A binder for this PadR family transcriptional regulator from Actinomycetes has to satisfy a chemically mixed site. Nonpolar and aromatic side chains lie among charged ones, and covering a charge costs its hydration unless a polar partner takes the place of water.

Target sequence: MRERTFLILLALTPQARDGSGITRAVRELSGGAVSLRAATLYGELDRLTGCELIEVDREEAWRGRMRRYYRLDYHGAIELDRQSALRRRAAAMGGGAGAAMGGGLGAGGGSLWRILLRGLSH

Starting nanobody, numbered sequentially along the chain: QVQLVESGGGLVQAGGSLRLSCAASGFTIEGYHMAWYRQAPGKEREWVAAISSDGSRTRYADSVKGRFTISRDNAKNTVYLQMNSLKPEDTAVYYCNVVRIIGIGRSINYWGQGTQVTVSA

Here is the predicted structure of the unmutated complex.
């Protein structure tokens, strides 16, 4: 699972959010490291909806625009739980495990683990 | 202690109905996504049905769609699976599952012990 996809699912755990709310939450969760462009975001939301990991919660007409809110589906919660457990196990095996899990290189490959480690320390 | 206890399984003839219950203790089911799975002898456990944490959304595996109904009663701390038009292929141990994401990288995921359903031809 890509880091951006994991962050999108995580952003939906506390509440349903529209596209701008998801973008803001992902940026906050990543400490500013991940900023989603609209095309990337809505392409991913469509894919995740089609996979039944998320679902449309509601649609609102607001100032002549349609706002669509998304929420986590059961399958999304199960997949997020699985992915979180994999990341915790990799982190417990050593400091470089974040890079191995993400398939990423260098400091960029560890950004999700920094977010998870901050959450775990609370 | 957290427990999920399934009940309502048994022996039934094909075409019959059963209602499974999953009673939770040690926590309240409000805020939890819940699901039913089943495992037939020699097969992998398979997902059957799911219900959203607020009860507004249900999903079903294609093999049970139209025959099975998942529901929840938060006041009784219980999730149900109404099984109608039962077939011998529905013979399995049925398990209840609950999941809640409680923070970044933190979740609750519990399984019941299972209840046997046997559907005779």
């Amino acid at each position: 699972m890509r880091e951006r996809t994991f962050l999108i699912l995580l952003a939906l755990t506390p509440q349903a959010r529209d596209g701008s709310g998801i973008t803001r939450a992902v940026r906050e969760l990543s400490g500013g490291a991940v900023s989603l462009r609209a095309a990337t975001l809505y392409g991913e939301l469509d894919r995740l909806t089609g996979c039944e990991l998320i679902e449309v919660d509601r649609e609102e007409a607001w100032r002549g625009r349609m706002r669509r809110y998304y929420r986590l589906d059961y399958h999304g919660a199960i997949e997020l739980d699985r992915q979180s457990a994999l990341r915790r196990r990799a982190a417990a095996m050593g400091g470089g495990a974040g890079a191995a899990m993400g398939g990423g290189l260098g400091a960029g490959g560890g950004s999700l683990w920094r977010i998870l480690l901050r959450g775990l320390s609370h | 202690q957290v427990q999920l206890v399934e009940s309502g399984g048994g022996l039934v003839q094909a075409g019959g109905s059963l209602r499974l219950s999953c009673a939770a203790s040690g926590f309240t089911i409000e805020g939890y996504h819940m699901a039913w799975y089943r495992q037939a002898p020699g097969k992998e456990r398979e997902w059957v049905a799911a219900i959203s944490s607020d009860g507004s959304r249900t999903r079903y595996a294609d093999s049970v769609k139209g025959r099975f109904t998942i529901s929840r009663d938060n006041a009784k701390n219980t999730v149900y699976l109404q099984m109608n038009s039962l077939k011998p292929e529905d013979t399995a141990v049925y398990y209840c599952n609950v999941v809640r994401i409680i923070g970044i990288g933190r979740s609750i995921n519990y399984w019941g012990q299972g209840t046997q359903v046997t559907v005779s031809a």

The structures and outcomes here are all computational predictions, a model's best guesses rather than measurements. Every substitution below is in the binder, and each variant was built on and compared with the current lead, initially the starting nanobody.

## Variant 1: G105→E

G105, in CDR3, made a backbone hydrogen bond to target R88. The G105→E variant was predicted to bind better and became the current lead. The glutamate only grazed the target, but binder I104 took up a backbone bond to R88 and reached target F6. The benefit may have come from settling the loop.

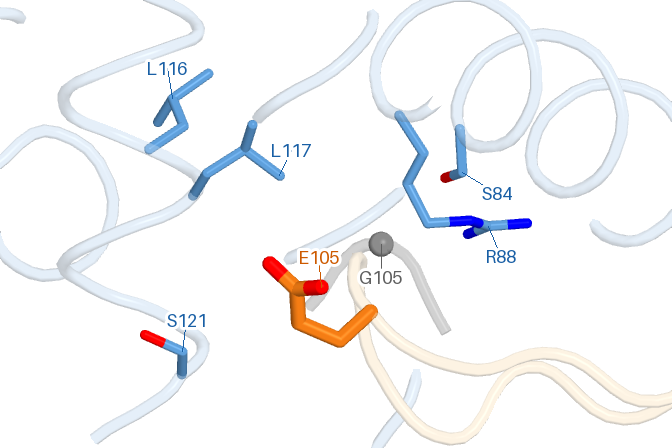
G105→E near target R88, L117 and S121, with the old side chain gray, the new one orange and target residues blue. Only one of the repeated predictions is pictured each time, with dashes for its possible hydrogen bonds; the text counts only contacts that most of the models share.

## Variant 2: R57→Y, R59→Y, I101→P

In CDR2, R57 formed a salt bridge with target E55, and R59 with E52, E55 and D73. CDR3's I101 packed against target T13, A77, L80 and D81. The model estimated that the substitutions greatly diminished binding, and it found no reliable pose. Tyrosines cannot replace the positive charges and proline constrains the backbone, so either could have been responsible.

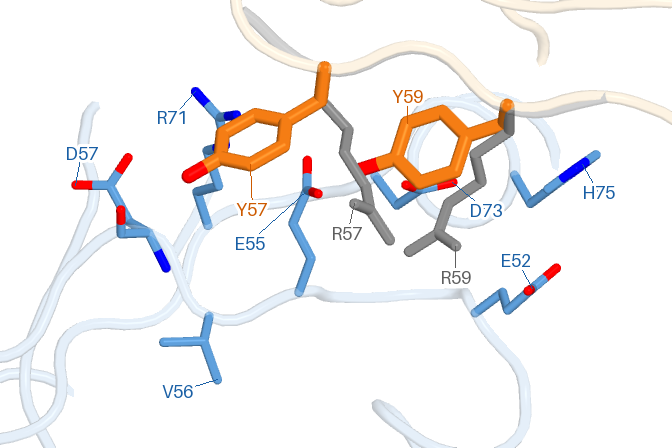
R57→Y and R59→Y laid onto the lead's pose, near target E52, E55 and D73.

## Variant 3: R106→L

CDR3's R106 only brushed target R88. In the prediction, leucine appeared to compromise binding severely. It touched just as little, but binder V99 lost its packing on target Y74 and A77, and I101 on D81. The effect was presumably indirect, through the shape of this particular loop.

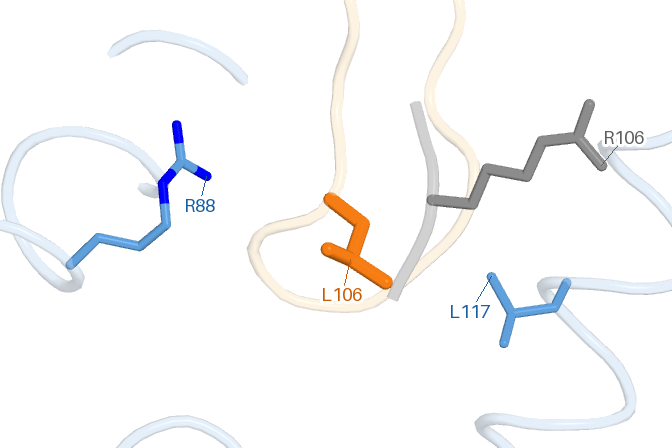
R106→L near target R88 and L117, with the old binder laid onto the new pose.

## Variant 4: G31→N, Y32→F, E105→G, S107→I

G31 and Y32, in CDR1, had no steady contacts. E105 grazed the target, and CDR3's S107 hydrogen-bonded to target D81. The combination seemed to hurt predicted binding badly. The pose shifted, with I107 against target A77, L80 and D81, while binder I101 lost the latter two. Isoleucine may have crowded its neighbor and deprived the carboxylate of a partner.

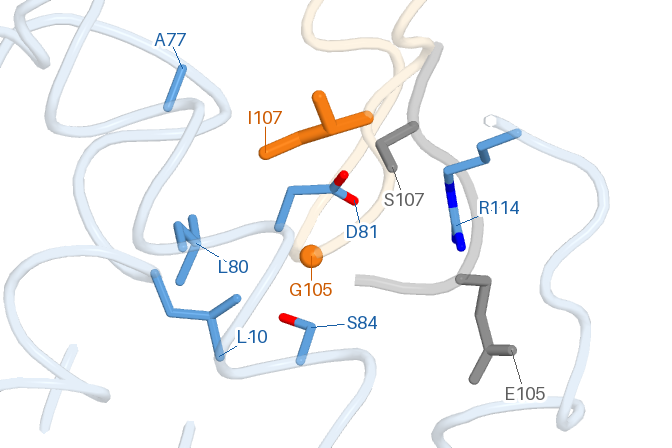
E105→G and S107→I near target A77, L80, D81 and S84, with the old binder laid onto the new pose.

## Variant 5: G103→Y

G103, in CDR3, lay at the edge of target L10. This variant was expected to be less able to bind. The ring packed on target L120, but binder I101 lost target A77, suggesting that this loop accommodated the bulk at the expense of existing packing.

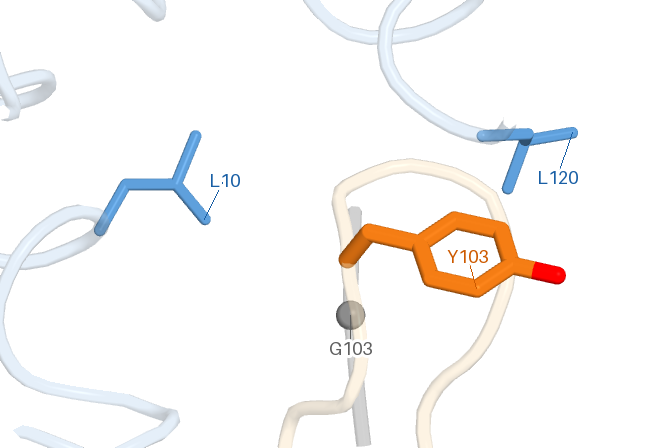
G103→Y near target L10 and L120.

## Variant 6: S56→Y, I101→G, E105→W

CDR2's S56 hydrogen-bonded to target R71, I101 covered the patch around target A77 and L80, and E105 made only glancing contact. The model estimated a large loss of binding and could not place the binder with confidence. Removing the isoleucine's nonpolar surface and adding two bulky rings were both plausible causes.

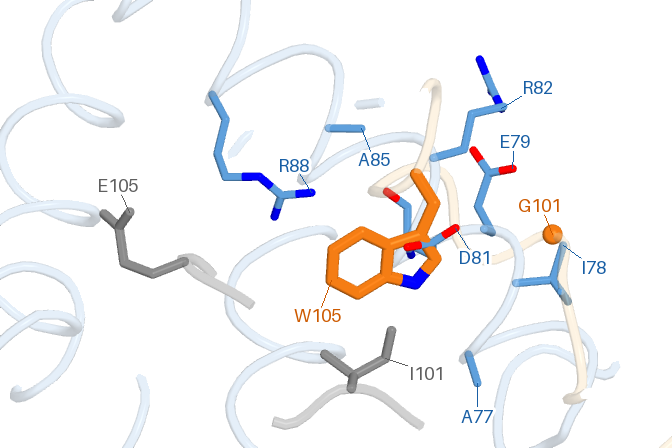
I101→G and E105→W laid onto the lead's pose, near target A77, D81 and R88.

## Variant 7: A35→G

A35, in CDR1, packed on target Y74. As modelled, glycine appeared to compromise binding. It scarcely reached the ring, and binder I104 also lost target L120. The alanine's methyl group probably filled useful space beside Y74.

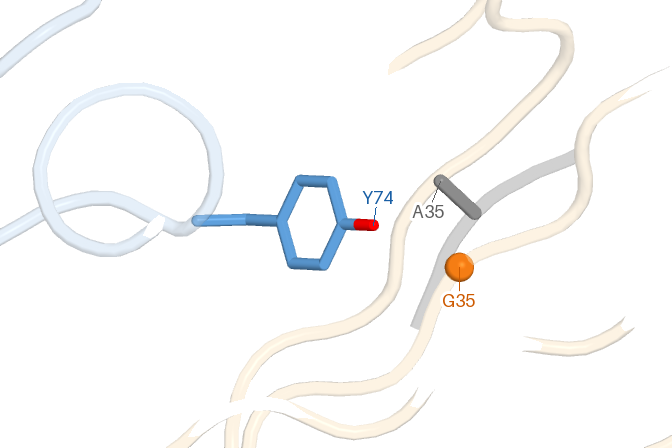
A35→G beside target Y74.

## Variant 8: H33→Y, A50→S, I104→T

CDR1's H33 packed on target D73 and Y74, and CDR2's A50 on Y74. I104 lay against target F6, L116, L117 and L120, with its backbone bonded to R88. Together the substitutions seemed to help predicted binding, and all three entered the current lead.

In a shifted pose, Y33 packed on target L72, D73, Y74 and A77 and hydrogen-bonded to the L72 backbone. S50 stayed on Y74, joined by binder W47, while T104 traded the old contacts for target L10. Binder R57 gained a salt bridge and a backbone bond with target D57. These gains may have outweighed the lost nonpolar packing, though no single substitution could be credited.

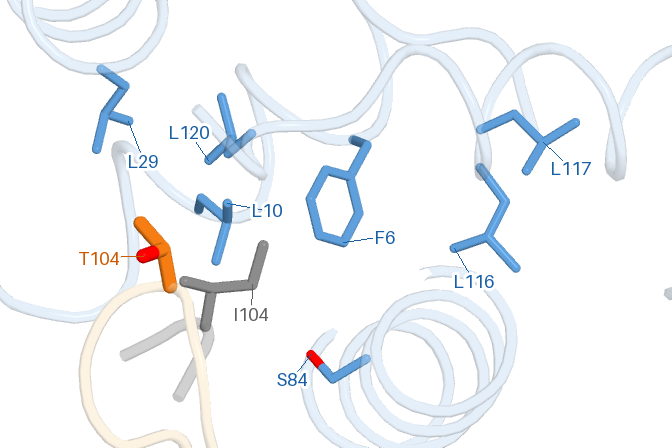
I104→T among target F6, L10, L116, L117 and L120.

## Variant 9: Y33→K, S52→Q, R106→Q

Y33 spanned target L72 to A77, whereas CDR2's S52 and CDR3's R106 barely reached target R71 and R88, respectively. This variant was predicted to be far less able to bind, and no dependable pose emerged. Replacing a well-packed ring with a flexible, charged chain was the likeliest cause, though it was not tested alone.

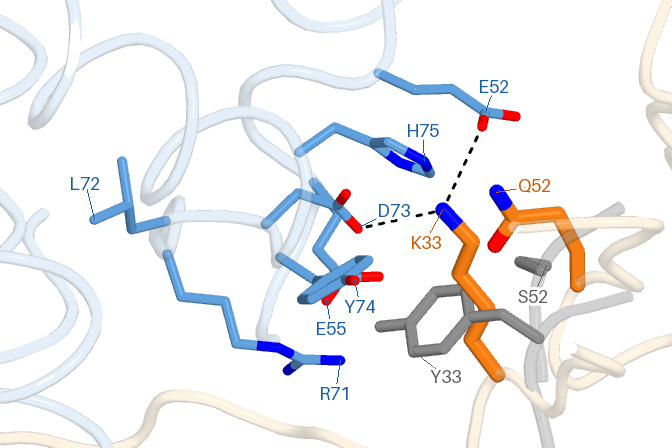
Y33→K and S52→Q near target R71, L72, D73 and Y74.

## Variant 10: Y33→E, A35→V, V99→S, R106→T

Y33 and A35 both rested on target Y74, CDR3's V99 packed on target A77 and I78, and R106 was peripheral. The model estimated sharply diminished binding, with no trustworthy pose. Glutamate could have repelled target D73, valine could have crowded Y74, and serine offered little to the nonpolar helix face.

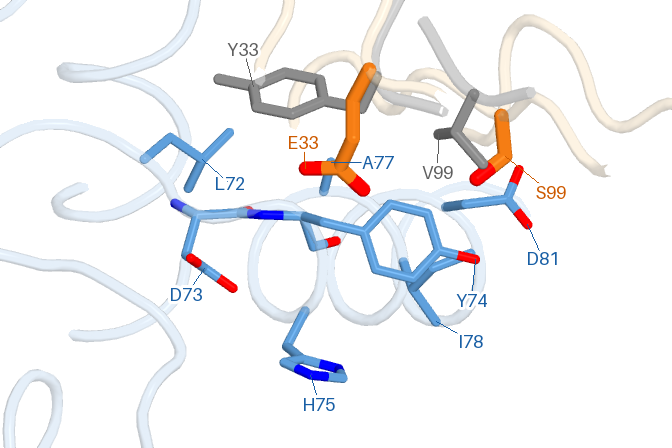
Y33→E and V99→S laid onto the lead's pose, near target D73, Y74, A77 and I78.

## Variant 11: S107→G

S107 packed against target D81 and hydrogen-bonded to it. Glycine alone appeared to compromise predicted binding severely, leaving the pose uncertain. It removed the hydroxyl and added backbone freedom, so the serine probably both partnered the carboxylate and steadied CDR3.

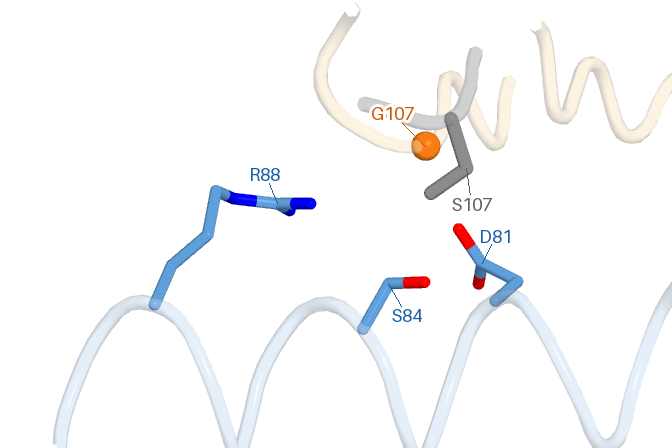
S107→G laid onto the lead's pose, near target D81, S84 and R88.

## Variant 12: M34→A, G103→Y, E105→G, R106→L

CDR1's M34 grazed target Y74, and G103 grazed target L10. E105 made a backbone bond to target R88, which R106 only brushed. In the model this set seemed to help binding, and it became the current lead.

The pose shifted, and Y103 settled against target L10, A11, P14 and L29, a nonpolar patch suited to a ring. The G105 backbone bonded to target S84, while A34 and L106 made little or no contact. G103→Y and R106→L had each been unfavorable alone in an earlier lead. Glycine at 105 may have freed the loop to seat the ring, but the other substitutions and the changed background could also have mattered.

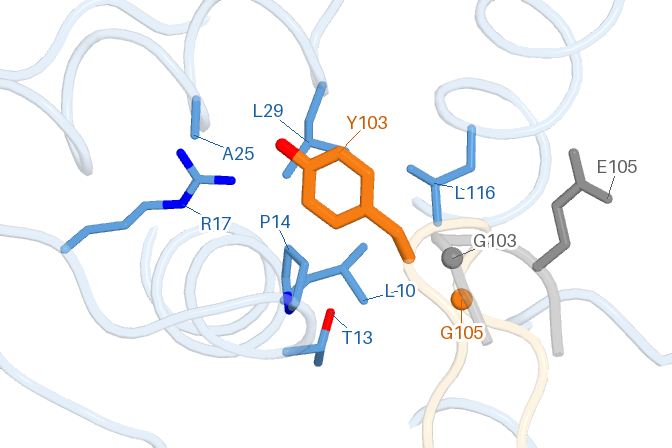
G103→Y and E105→G near target L10, P14 and L29, with the old binder laid onto the new pose.

## Variant 13: Y33→M, V99→H, L106→S

Y33 hydrogen-bonded to the target L72 backbone, V99 packed on target Y74, I78 and D81, and L106 had no steady contact. The variant was expected to bind less well. M33 kept the packing without the hydrogen bond, and H99 bonded to D81 but left Y74. The pose moved, and binder R57 lost its bonds to target V56 and D57. One new polar contact apparently did not repay those losses.

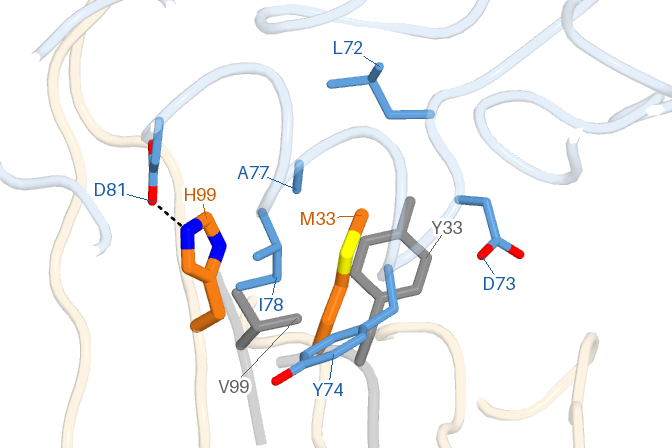
Y33→M and V99→H near target L72, Y74, I78 and D81.

## Variant 14: R57→N, R59→Y, S107→T

R57 formed salt bridges with target E55 and D57, and R59 with E52 and D73. S107 bonded to target D81. The model estimated a steep drop in binding and gave no credible pose. As in variant 2, the acidic patch had lost both arginines, although threonine's extra methyl group could also have interfered.

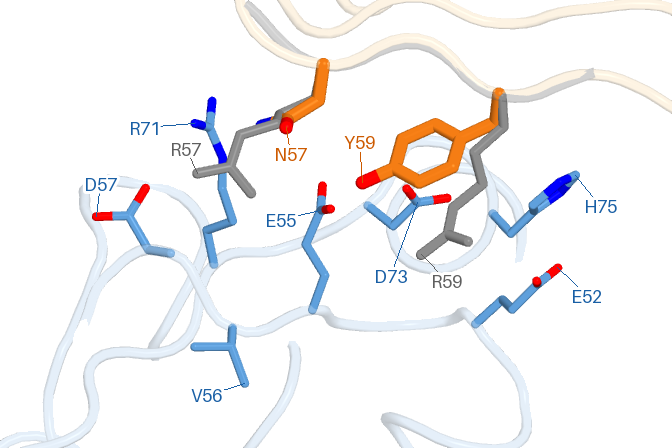
R57→N and R59→Y laid onto the lead's pose, near target E52, E55, D57 and D73.

## Variant 15: Y33→H, D54→E, I101→G, L106→D

Y33 bonded to target L72, and CDR2's D54 formed a salt bridge with target R71. I101 packed on target T13, A77, L80 and D81, while L106 lacked a steady partner. The substitutions appeared to compromise computed binding. E54 kept the salt bridge and D106 added one to target R88, but H33 lost L72 and D73, and G101 lost almost all contact. The extra ion pair probably could not replace that packing.

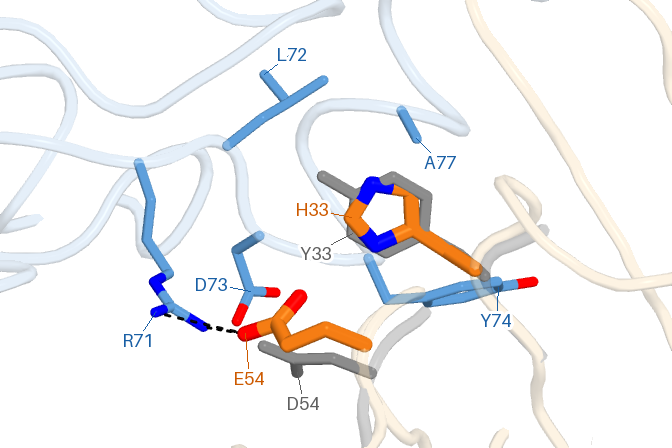
Y33→H and D54→E near target R71, L72, Y74 and A77.

## Variant 16: T104→I, S107→D, N109→S

T104 skimmed target L120, while S107 and N109, both in CDR3, hydrogen-bonded to target D81. This set seemed to hurt predicted binding greatly. Neither I104 nor S109 held a steady contact, and D107 brought a negative charge up against D81. Swapping two hydrogen bonds for repulsion was the likely cost.

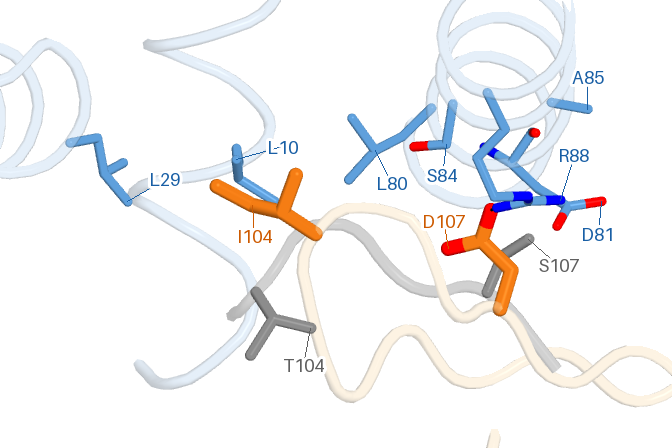
S107→D and T104→I, with target L10, D81 and S84.

## Variant 17: S50→A, Y103→G, T104→G, S107→A

S50 packed on target Y74 and Y103 on the patch around target L10 and P14. T104 made slight contact, and S107 bonded to target D81. The variant was predicted to be less able to bind. In a shifted pose, A50 still touched Y74, but the glycines contributed little and A107 met D81 without a hydrogen bond. Losing both the ring and the hydroxyl probably loosened CDR3.

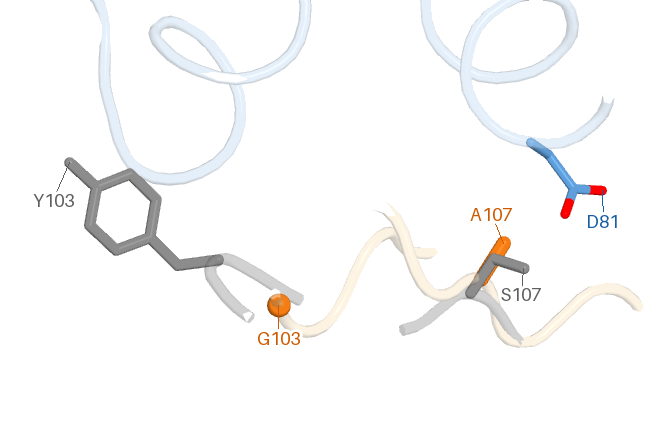
Y103→G and S107→A, with target D81 and the old binder laid onto the new pose.

## What the predictions favored

Variant 12 was the best design overall, with a confidently modelled interface and predicted binding far better than the start's. It carried H33→Y, M34→A, A50→S, G103→Y, I104→T and R106→L, with position 105 back to glycine.

Final sequence: QVQLVESGGGLVQAGGSLRLSCAASGFTIEGYYAAWYRQAPGKEREWVASISSDGSRTRYADSVKGRFTISRDNAKNTVYLQMNSLKPEDTAVYYCNVVRIIYTGLSINYWGQGTQVTVSA

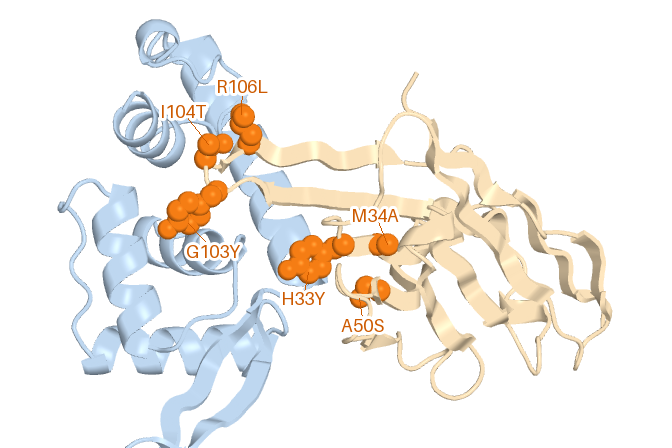
The final complex, with the target pale blue, the binder pale orange and side chains that differ from the start as orange spheres.

The predictions favored enclosing target Y74. Binder Y33 supplied a ring and a hydrogen bond to the nearby backbone, A35 and S50 supplied small side chains, and Y37, W47 and N97 completed the surround, though those three were never varied. Along the same target helix, the preferred designs had aliphatic side chains at binder 99 and 101 and neutral hydrogen-bond donors at 107 and 109 for target D81. A tyrosine at 103 was favored only in the loop that carried it to target L10, A11, P14 and L29.

At the charged edge, the predictions favored arginines at binder 57 and 59 against target E52, E55, D57 and D73, while an acid at 54 and a serine at 56 met target R71. They argued against removing both arginines, putting a charge at 33 or an acid at 107, and trimming 35, 101 or 107 to glycine, although only the glycines at 35 and 107 were tested alone. Binder positions 103 to 106 appeared to act as a unit, so a result in one version of that loop was a poor guide to the next.